Biochemist: The target is an HPt domain-containing protein from Vibrio.

Target sequence: MIDFSPFFKELDNNSESIQLVLEAFLEEYRDCQRTINQLYKEQNWPQLFMLAHSLKGILTSFGETEVSALLTNIETQSRVNGPVNEVDINEICQLMPLVEFQVKRELDKSIDSPEQCE

Starting minibinder sequence: SETDRMKEKLLKLIKVLMRYSDSDDMRRILKRLYEFAKKNDLSSKQLRFMLRFLVSMSGDSDFIIEFLKKFFDE

The predicted pose of the binder on its target:
């Protein structure tokens, strides 16, 4: 489970900014585990590195730690032109939908219960 | 001021991301973020977070890497 509390504090608990950031994440990274798996199968290490680097930076900012650690492994292996550990790829693919669900749930809370200016 | 400078950098970065985005839905979200940032007095903390978030999301743009260096490793 992601603890979003530090993320909210960085945005001063501003519901509109929280909503916009979470919406942008979901639009950019929805179903990204499919892309990760495709890049792995193609041995496209440069593109896998870029995706892992970008996604790790964002998940870390949300307070996510489990997939972030796996992405660090993938990033390191891809940077030196492989081989990339397939077990880590498979774990990311299993966990990313849970991350996306938690972000979607958090976005829905922000819409349904916006903080009031008062 | 430094806050005004950060806001200017944020607005420029959003415009760059809109230009490079392949998704109409992402461009619409980025436009909403642009208007939000333009209309509101965001704190330095909010501006730094949004800049860092957008830089992370962008991946490999040289322009964005330069923004990161200015905020973290000058």
């Amino acid at each position: 489970m992601i603890d979003f509390s530090p993320f909210f504090k960085e945005l001063d608990n501003n519901s509109e900014s929280i909503q916009l950031v979470l919406e942008a994440f979901l639009e950019e990274y929805r179903d990204c585990q499919r892309t990760i798996n495709q890049l792995y199968k193609e041995q496209n290490w440069p593109q896998l590195f870029m995706l892992a680097h970008s996604l790790k930076g964002i998940l870390t900012s949300f307070g996510e730690t489990e997939v972030s650690a796996l992405l660090t492994n993938i990033e390191t292996q891809s940077r030196v032109n492989g081989p990339v550990n397939e077990v880590d790829i498979n774990e990311i693919c299993q966990l990313m939908p849970l991350v996306e669900f938690q972000v979607k749930r958090e976005l829905d809370k922000s819409i349904d219960s916006p903080e009031q200016c008062e | 001021s430094e806050t005004d400078r950060m806001k200017e950098k944020l607005l420029k970065l959003i415009k760059v991301l809109m230009r490079y985005s392949d998704s109409d839905d992402m461009r619409r979200i980025l436009k909403r973020l642009y208007e939000f940032a333009k209309k509101n007095d965001l704190s330095s903390k909010q501006l730094r977070f949004m800049l860092r978030f957008l830089v992370s999301m962008s991946g490999d743009s040289d322009f964005i890497i330069e923004f990161l260096k200015k905020f973290f490793d000058e």

Structural biologist: All the structures and binding effects we discuss are computed, not measured.

Biochemist: The first trial makes Met50Leu in the binder's third helix. What happens?

Structural biologist: The modelled interface improves greatly, and this design becomes the incumbent, on which the next substitution is made. Methionine lies against target Leu11 and Ser17, while leucine touches only Leu11. A branched, less flexible side chain may settle more readily against that hydrophobic residue, but the contacts do not explain so large a gain.

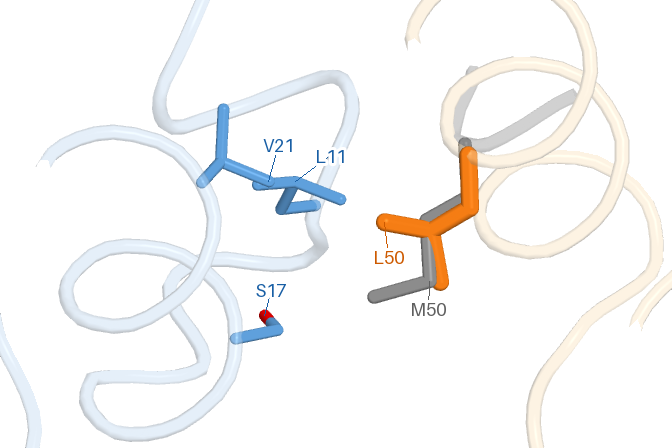
Met50Leu is shown near target Leu11, Ser17 and Val21, with the old side chain gray, the new one orange and the target's residues blue. Here and below, any dashes link polar atoms that lie close in one sampled model; the discussion ignores those that don't recur across predictions.

Biochemist: What about Gln46Ala in the third helix, together with Asp60Gly in the loop after it?

Structural biologist: That design scores above the incumbent, and both substitutions carry forward. Gln46 touches target Leu11 and Asp12 and hydrogen-bonds to the Leu11 backbone; alanine simply rests on Leu11. Asp60 hydrogen-bonds to target His53, whereas glycine only grazes the target's Met50. Those hydrogen bonds appear dispensable, though I cannot say which substitution brings the gain.

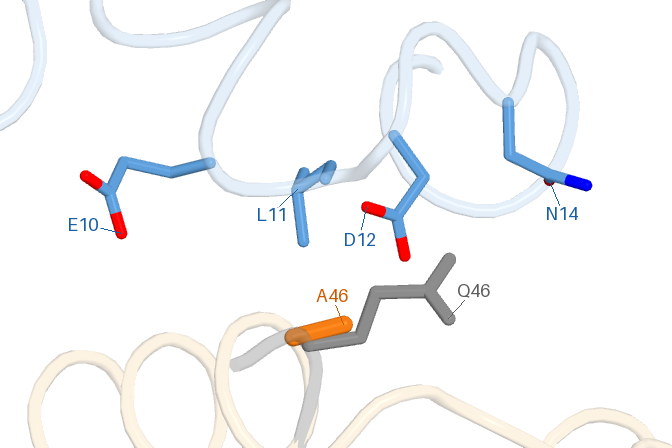
Gln46Ala is shown beside target Glu10, Leu11, Asp12 and Asn14.

Biochemist: How does Phe36Ile fare, in the second helix?

Structural biologist: The modelled interface deteriorates sharply, so Phe36 stays. Its ring spans target Asn14, Glu16, Ser17 and Leu20, and isoleucine no longer reaches Asn14. Other contacts shift too: binder Lys39 gains a salt bridge to target Glu16, while binder Ser23 and Asp25 lose contacts with target Glu27. I infer that a broad, flat ring seats this helix in a way that a shorter, branched side chain cannot.

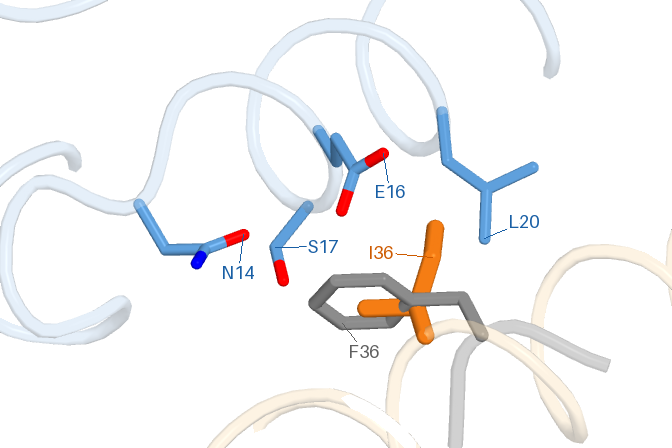
Phe36Ile appears with target Asn14, Glu16, Ser17 and Leu20.

Biochemist: And Asp25Arg in the second helix, paired with Phe49Tyr in the third?

Structural biologist: With these the modelled interface improves, giving a new incumbent. Asp25 puts a negative charge beside target Glu27; arginine forms a salt bridge there instead, although it comes close to the target's positive Arg30. Tyr49 keeps the ring's contacts with target Phe7, Glu10, Leu11, Val21 and Ser61, and adds a hydrogen bond to Ser61. Either change could plausibly help, and this trial does not separate them.

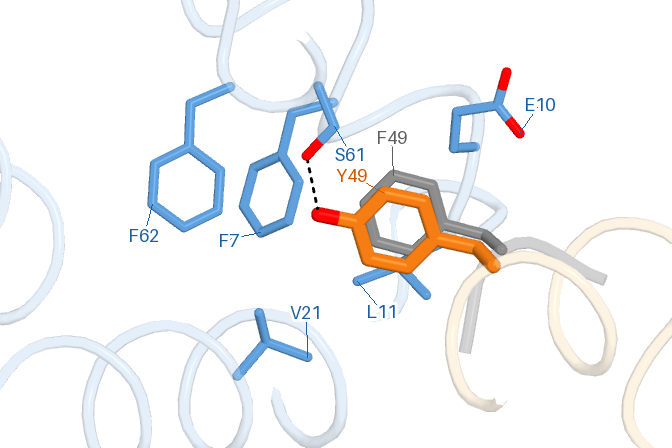
Phe49Tyr is shown among target Phe7, Glu10, Leu11, Val21, Ser61 and Phe62.

Biochemist: What comes of Leu50Met with Phe53Leu, both in the third helix?

Structural biologist: The pair scores far below the incumbent and is dropped. Phe53 covers a hydrophobic patch of target Val21, Ala24, Phe25 and Ile58, while leucine reaches just Ile58 and Ser61. The binder's Met50 spreads beyond target Leu11 to Ser17, Leu20 and Val21, and binder Lys45 loses its hold on target Lys9, Glu10 and Asp12. Poorer filling of the patch is a possible cause, but the two substitutions are confounded here.

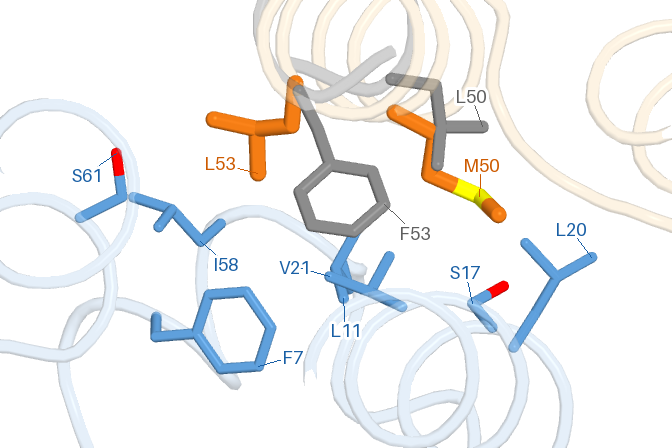
Phe53Leu and Leu50Met appear with target Phe7, Leu11, Ser17, Leu20, Val21, Ile58 and Ser61.

Biochemist: What does Met26Gly do in the second helix?

Structural biologist: The modelled interface deteriorates, and methionine is retained. Met26 lies across target Ala24, Glu27 and Glu28, whereas glycine scarcely reaches Glu27. Even glutamates offer carbon atoms for packing, and losing that coverage probably hurts. Glycine may also loosen the helix.

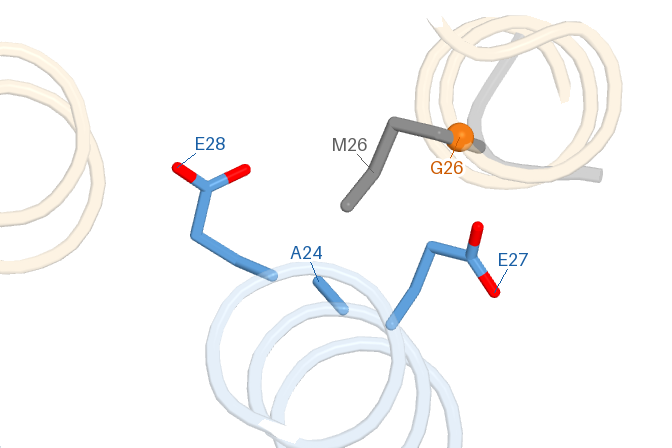
Met26Gly is shown opposite target Ala24, Glu27 and Glu28.

Biochemist: Suppose Ile29Val in the second helix comes with Tyr49Arg in the third?

Structural biologist: This variant scores below the incumbent, so neither is kept. Valine still touches target Glu23 and Ala24 but loses Glu27. Arginine stays against target Phe7, Glu10 and Leu11 and forms a salt bridge with Glu10, yet gives up Val21 and Ser61, hydrogen bond included. Binder Lys45 and Ser56 also lose hydrogen bonds, despite some new packing along the third helix. The salt bridge seems insufficient compensation, although either substitution could be responsible.

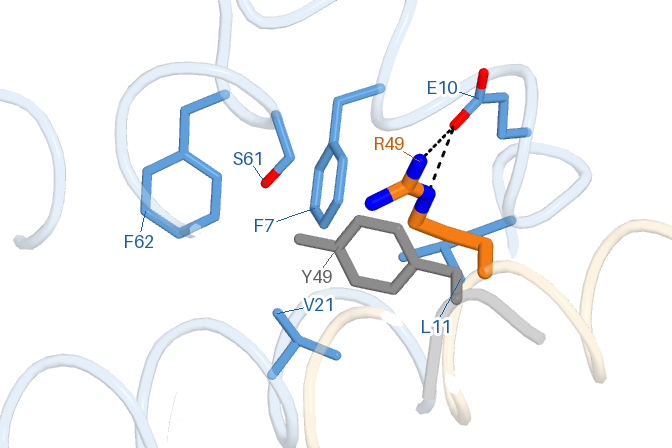
Tyr49Arg appears among target Phe7, Glu10, Leu11, Val21, Ser61 and Phe62.

Biochemist: How about Arg32Lys in the second helix and Leu50Tyr in the third?

Structural biologist: Here the modelled interface deteriorates, and the incumbent stands. Lysine preserves Arg32's contact with target Leu20 but not its salt bridge to Glu23, perhaps because its reach is shorter. Tyrosine extends from target Leu11 to Val21 and Ser17, hydrogen-bonding to the serine, while binder Ala46 comes away from Leu11. The cost could lie in the missing salt bridge, in accommodating the ring, or in both.

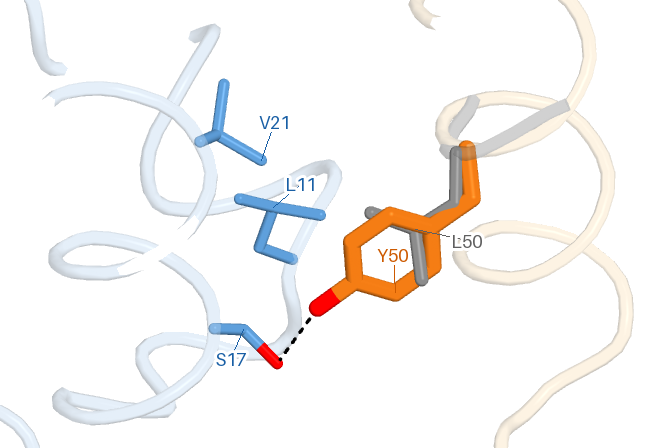
Leu50Tyr is shown next to target Leu11, Ser17 and Val21.

Biochemist: What is the result of Leu42Phe, in the loop between those helices?

Structural biologist: It scores about level with the incumbent and is not adopted. Leucine has no consistent contact with the target, and phenylalanine only brushes target Ser17. The extra hydrophobic surface apparently finds little to cover.

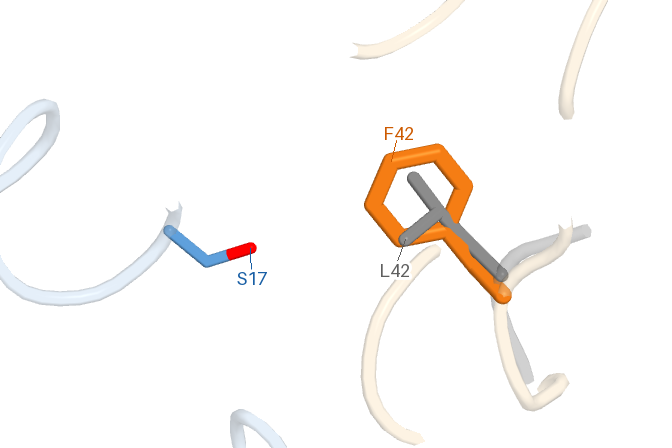
Leu42Phe appears with target Ser17.

Biochemist: And Ser23Gly, in the loop before the second helix, combined with Arg25Ala?

Structural biologist: The modelled interface is essentially unchanged in quality, and the incumbent remains. Glycine loses Ser23's hydrogen bond to target Glu27, and alanine still touches Glu27 but cannot form the salt bridge. These polar links therefore look optional. The earlier gain with Asp25Arg and Phe49Tyr may owe more to removing the aspartate, or to the tyrosine, than to the arginine itself.

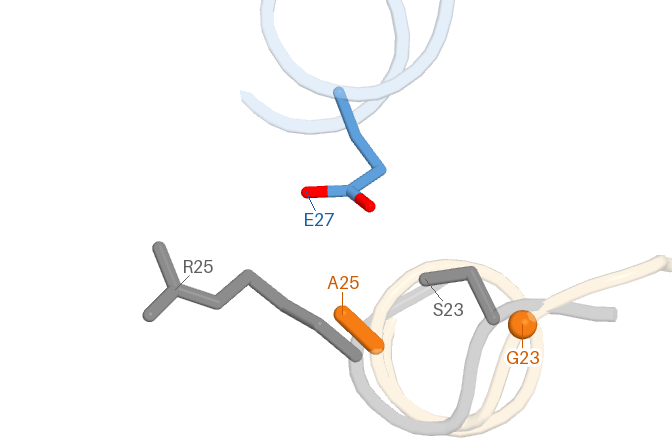
Arg25Ala and Ser23Gly are shown beside target Glu27.

Biochemist: Where does Met57Val, late in the third helix, leave the design?

Structural biologist: About even with the incumbent, which keeps Met57. Methionine touches target Ala24 and Glu28, and valine only Glu28. Nearby, binder Ser56 trades its backbone hydrogen bond to target Ser54 for simple packing. Reaching Ala24 from this position seems to matter little.

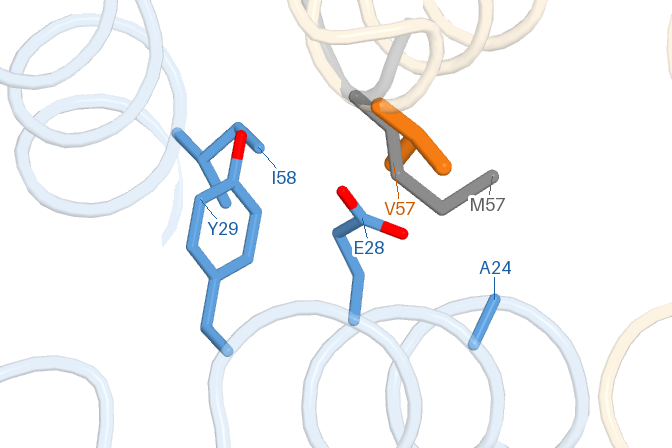
Met57Val appears near target Ala24, Glu28, Tyr29 and Ile58.

Biochemist: What follows from Phe36Tyr together with Asp62Glu, in the fourth helix?

Structural biologist: The design scores much the same as the incumbent, and neither substitution carries forward. Tyrosine keeps the contacts with target Asn14, Glu16 and Ser17, gaining a hydrogen bond to Asn14 while losing Leu20. Binder position 62 makes no lasting contact with either side chain. Set beside the isoleucine result, this suggests that an aromatic ring is the useful feature at position 36.

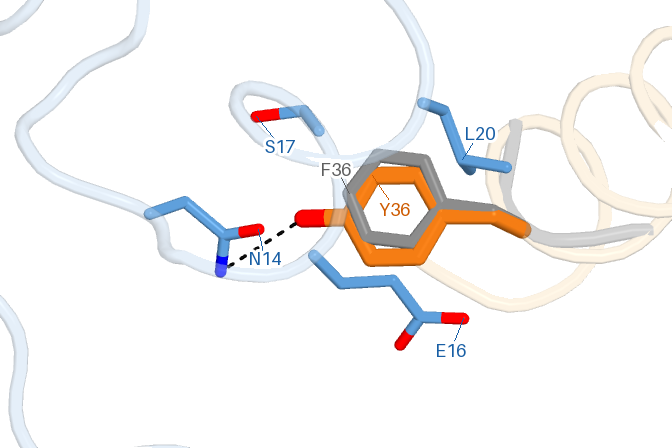
Phe36Tyr is shown with target Asn14, Glu16, Ser17 and Leu20.

Biochemist: How does Tyr20His do, in the first helix?

Structural biologist: There is no appreciable change, so Tyr20 stays. Neither side chain engages the target steadily, which probably accounts for the indifference.

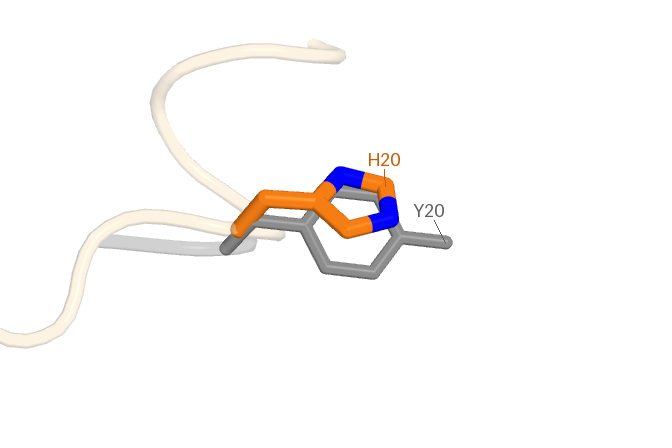
Tyr20His is shown with no target residue close enough to draw.

Biochemist: And Gly59Ala, in the loop after the third helix?

Structural biologist: The modelled interface holds steady, and the incumbent keeps glycine. Both residues merely skim the target's Met50 and Ser54. There seems to be room for a methyl group, but little for it to do.

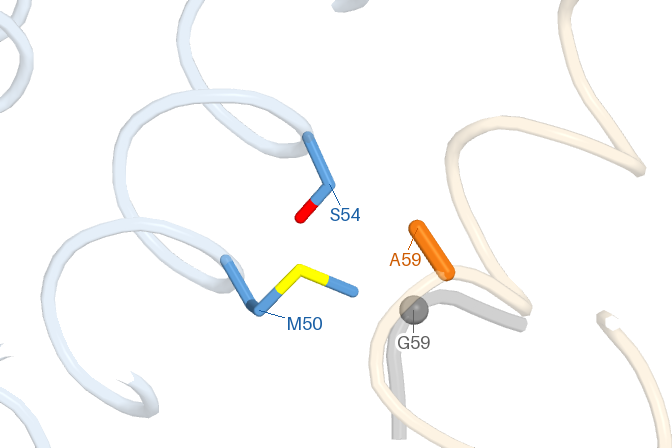
Gly59Ala appears beside the target's Met50 and Ser54.

Biochemist: What happens with Ile29Arg and Leu33Gln, both in the second helix?

Structural biologist: That design scores far below the incumbent and is set aside. Ile29 normally sits against target Glu23, Ala24 and Glu27, and Leu33 against target Leu20. The variant cannot be placed reliably on the target, so its contacts are unknown. Putting charged and polar groups on successive turns of a hydrophobic helix face probably disrupts the packing, even with glutamates nearby, but I cannot divide the blame.

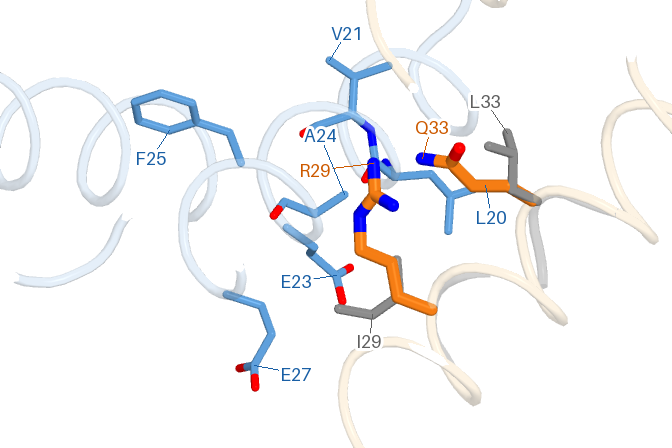
Ile29Arg and Leu33Gln are shown with the variant laid onto the incumbent's pose, near target Leu20, Val21, Glu23, Ala24, Phe25 and Glu27.

Biochemist: What about Leu50Met paired with Asp62Ala?

Structural biologist: It comes out roughly level with the incumbent, which stays in place. Methionine adds target Ser17 to the Leu11 contact, and binder position 62 still has no steady partner. Since methionine is tolerated here, Phe53Leu becomes the likelier cause of the large loss when it accompanies Leu50Met. The result also qualifies the first trial: leucine's advantage is not seen in every sequence background, and the contacts do not reveal why.

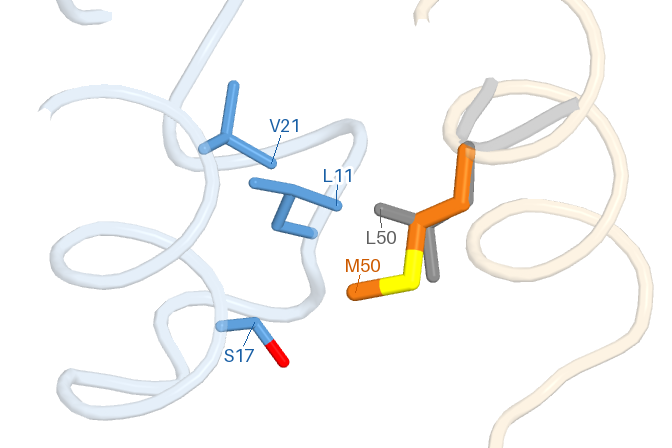
Leu50Met is shown near target Leu11, Ser17 and Val21.

Biochemist: How does Met57Leu compare?

Structural biologist: It scores on a par with the incumbent and is not taken up. Leucine rests on target Ala24 and Glu28 just as methionine does. Along with the valine result, that suggests this position accepts several aliphatic shapes.

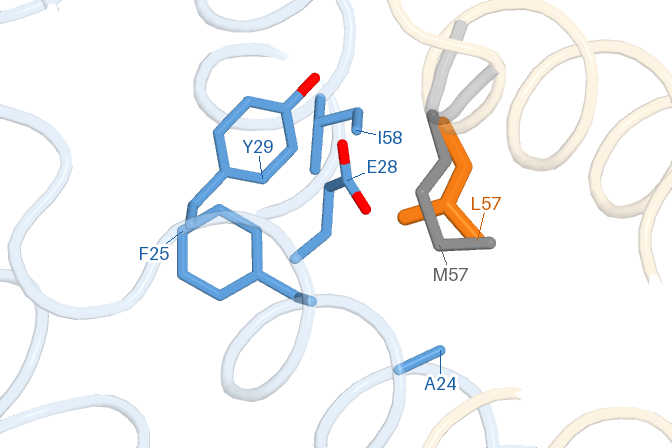
Met57Leu appears with target Ala24, Phe25, Glu28, Tyr29 and Ile58.

Biochemist: Which design is best overall, then?

Structural biologist: The one carrying Asp25Arg, Gln46Ala, Phe49Tyr, Met50Leu and Asp60Gly. It scores far above the starting design, and its interface is predicted with confidence.

Final sequence: SETDRMKEKLLKLIKVLMRYSDSDRMRRILKRLYEFAKKNDLSSKALRYLLRFLVSMSGGSDFIIEFLKKFFDE

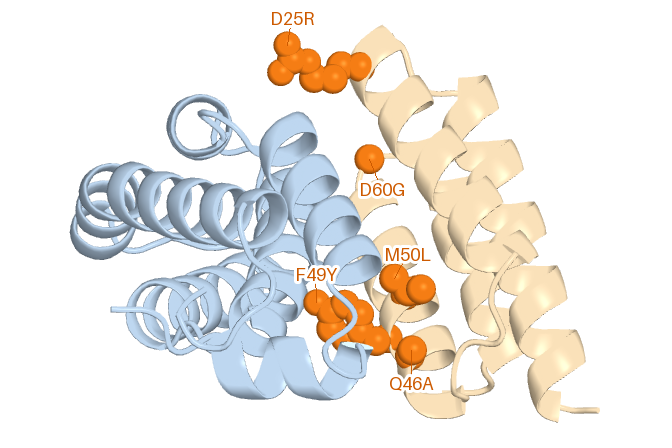
The whole final complex is shown with the target pale blue, the binder pale orange and the side chains that differ from the start as orange spheres.

Biochemist: What does this target want from a binder?

Structural biologist: The predictions favor a largely hydrophobic face built from the binder's second and third helices. On the second, they favor an aromatic ring at position 36 over target Asn14, Glu16 and Ser17, and nonpolar side chains such as Met26, Ile29 and Leu33 along the target helix from Leu20 to Glu28. On the third, they favor Phe53 on the patch around target Val21, Phe25 and Ile58, and an aromatic residue at 49, where tyrosine can hydrogen-bond to target Ser61. Leucine is the best-supported choice at 50, against target Leu11. The evidence for positions 29, 33, 49 and 53 comes from paired substitutions, as does that for small residues at 46 and 60 and for Arg32 opposite target Glu23.

There is latitude at binder positions 20, 23, 42, 57, 59 and 62, and position 25 accepts arginine or alanine, though a negative charge beside target Glu27 is probably best avoided. Above all, the predictions argue against trading the interface rings for smaller or charged side chains, stripping position 26 to glycine, or making 29 and 33 polar together. They favor preserving that packing before adding hydrogen bonds or salt bridges.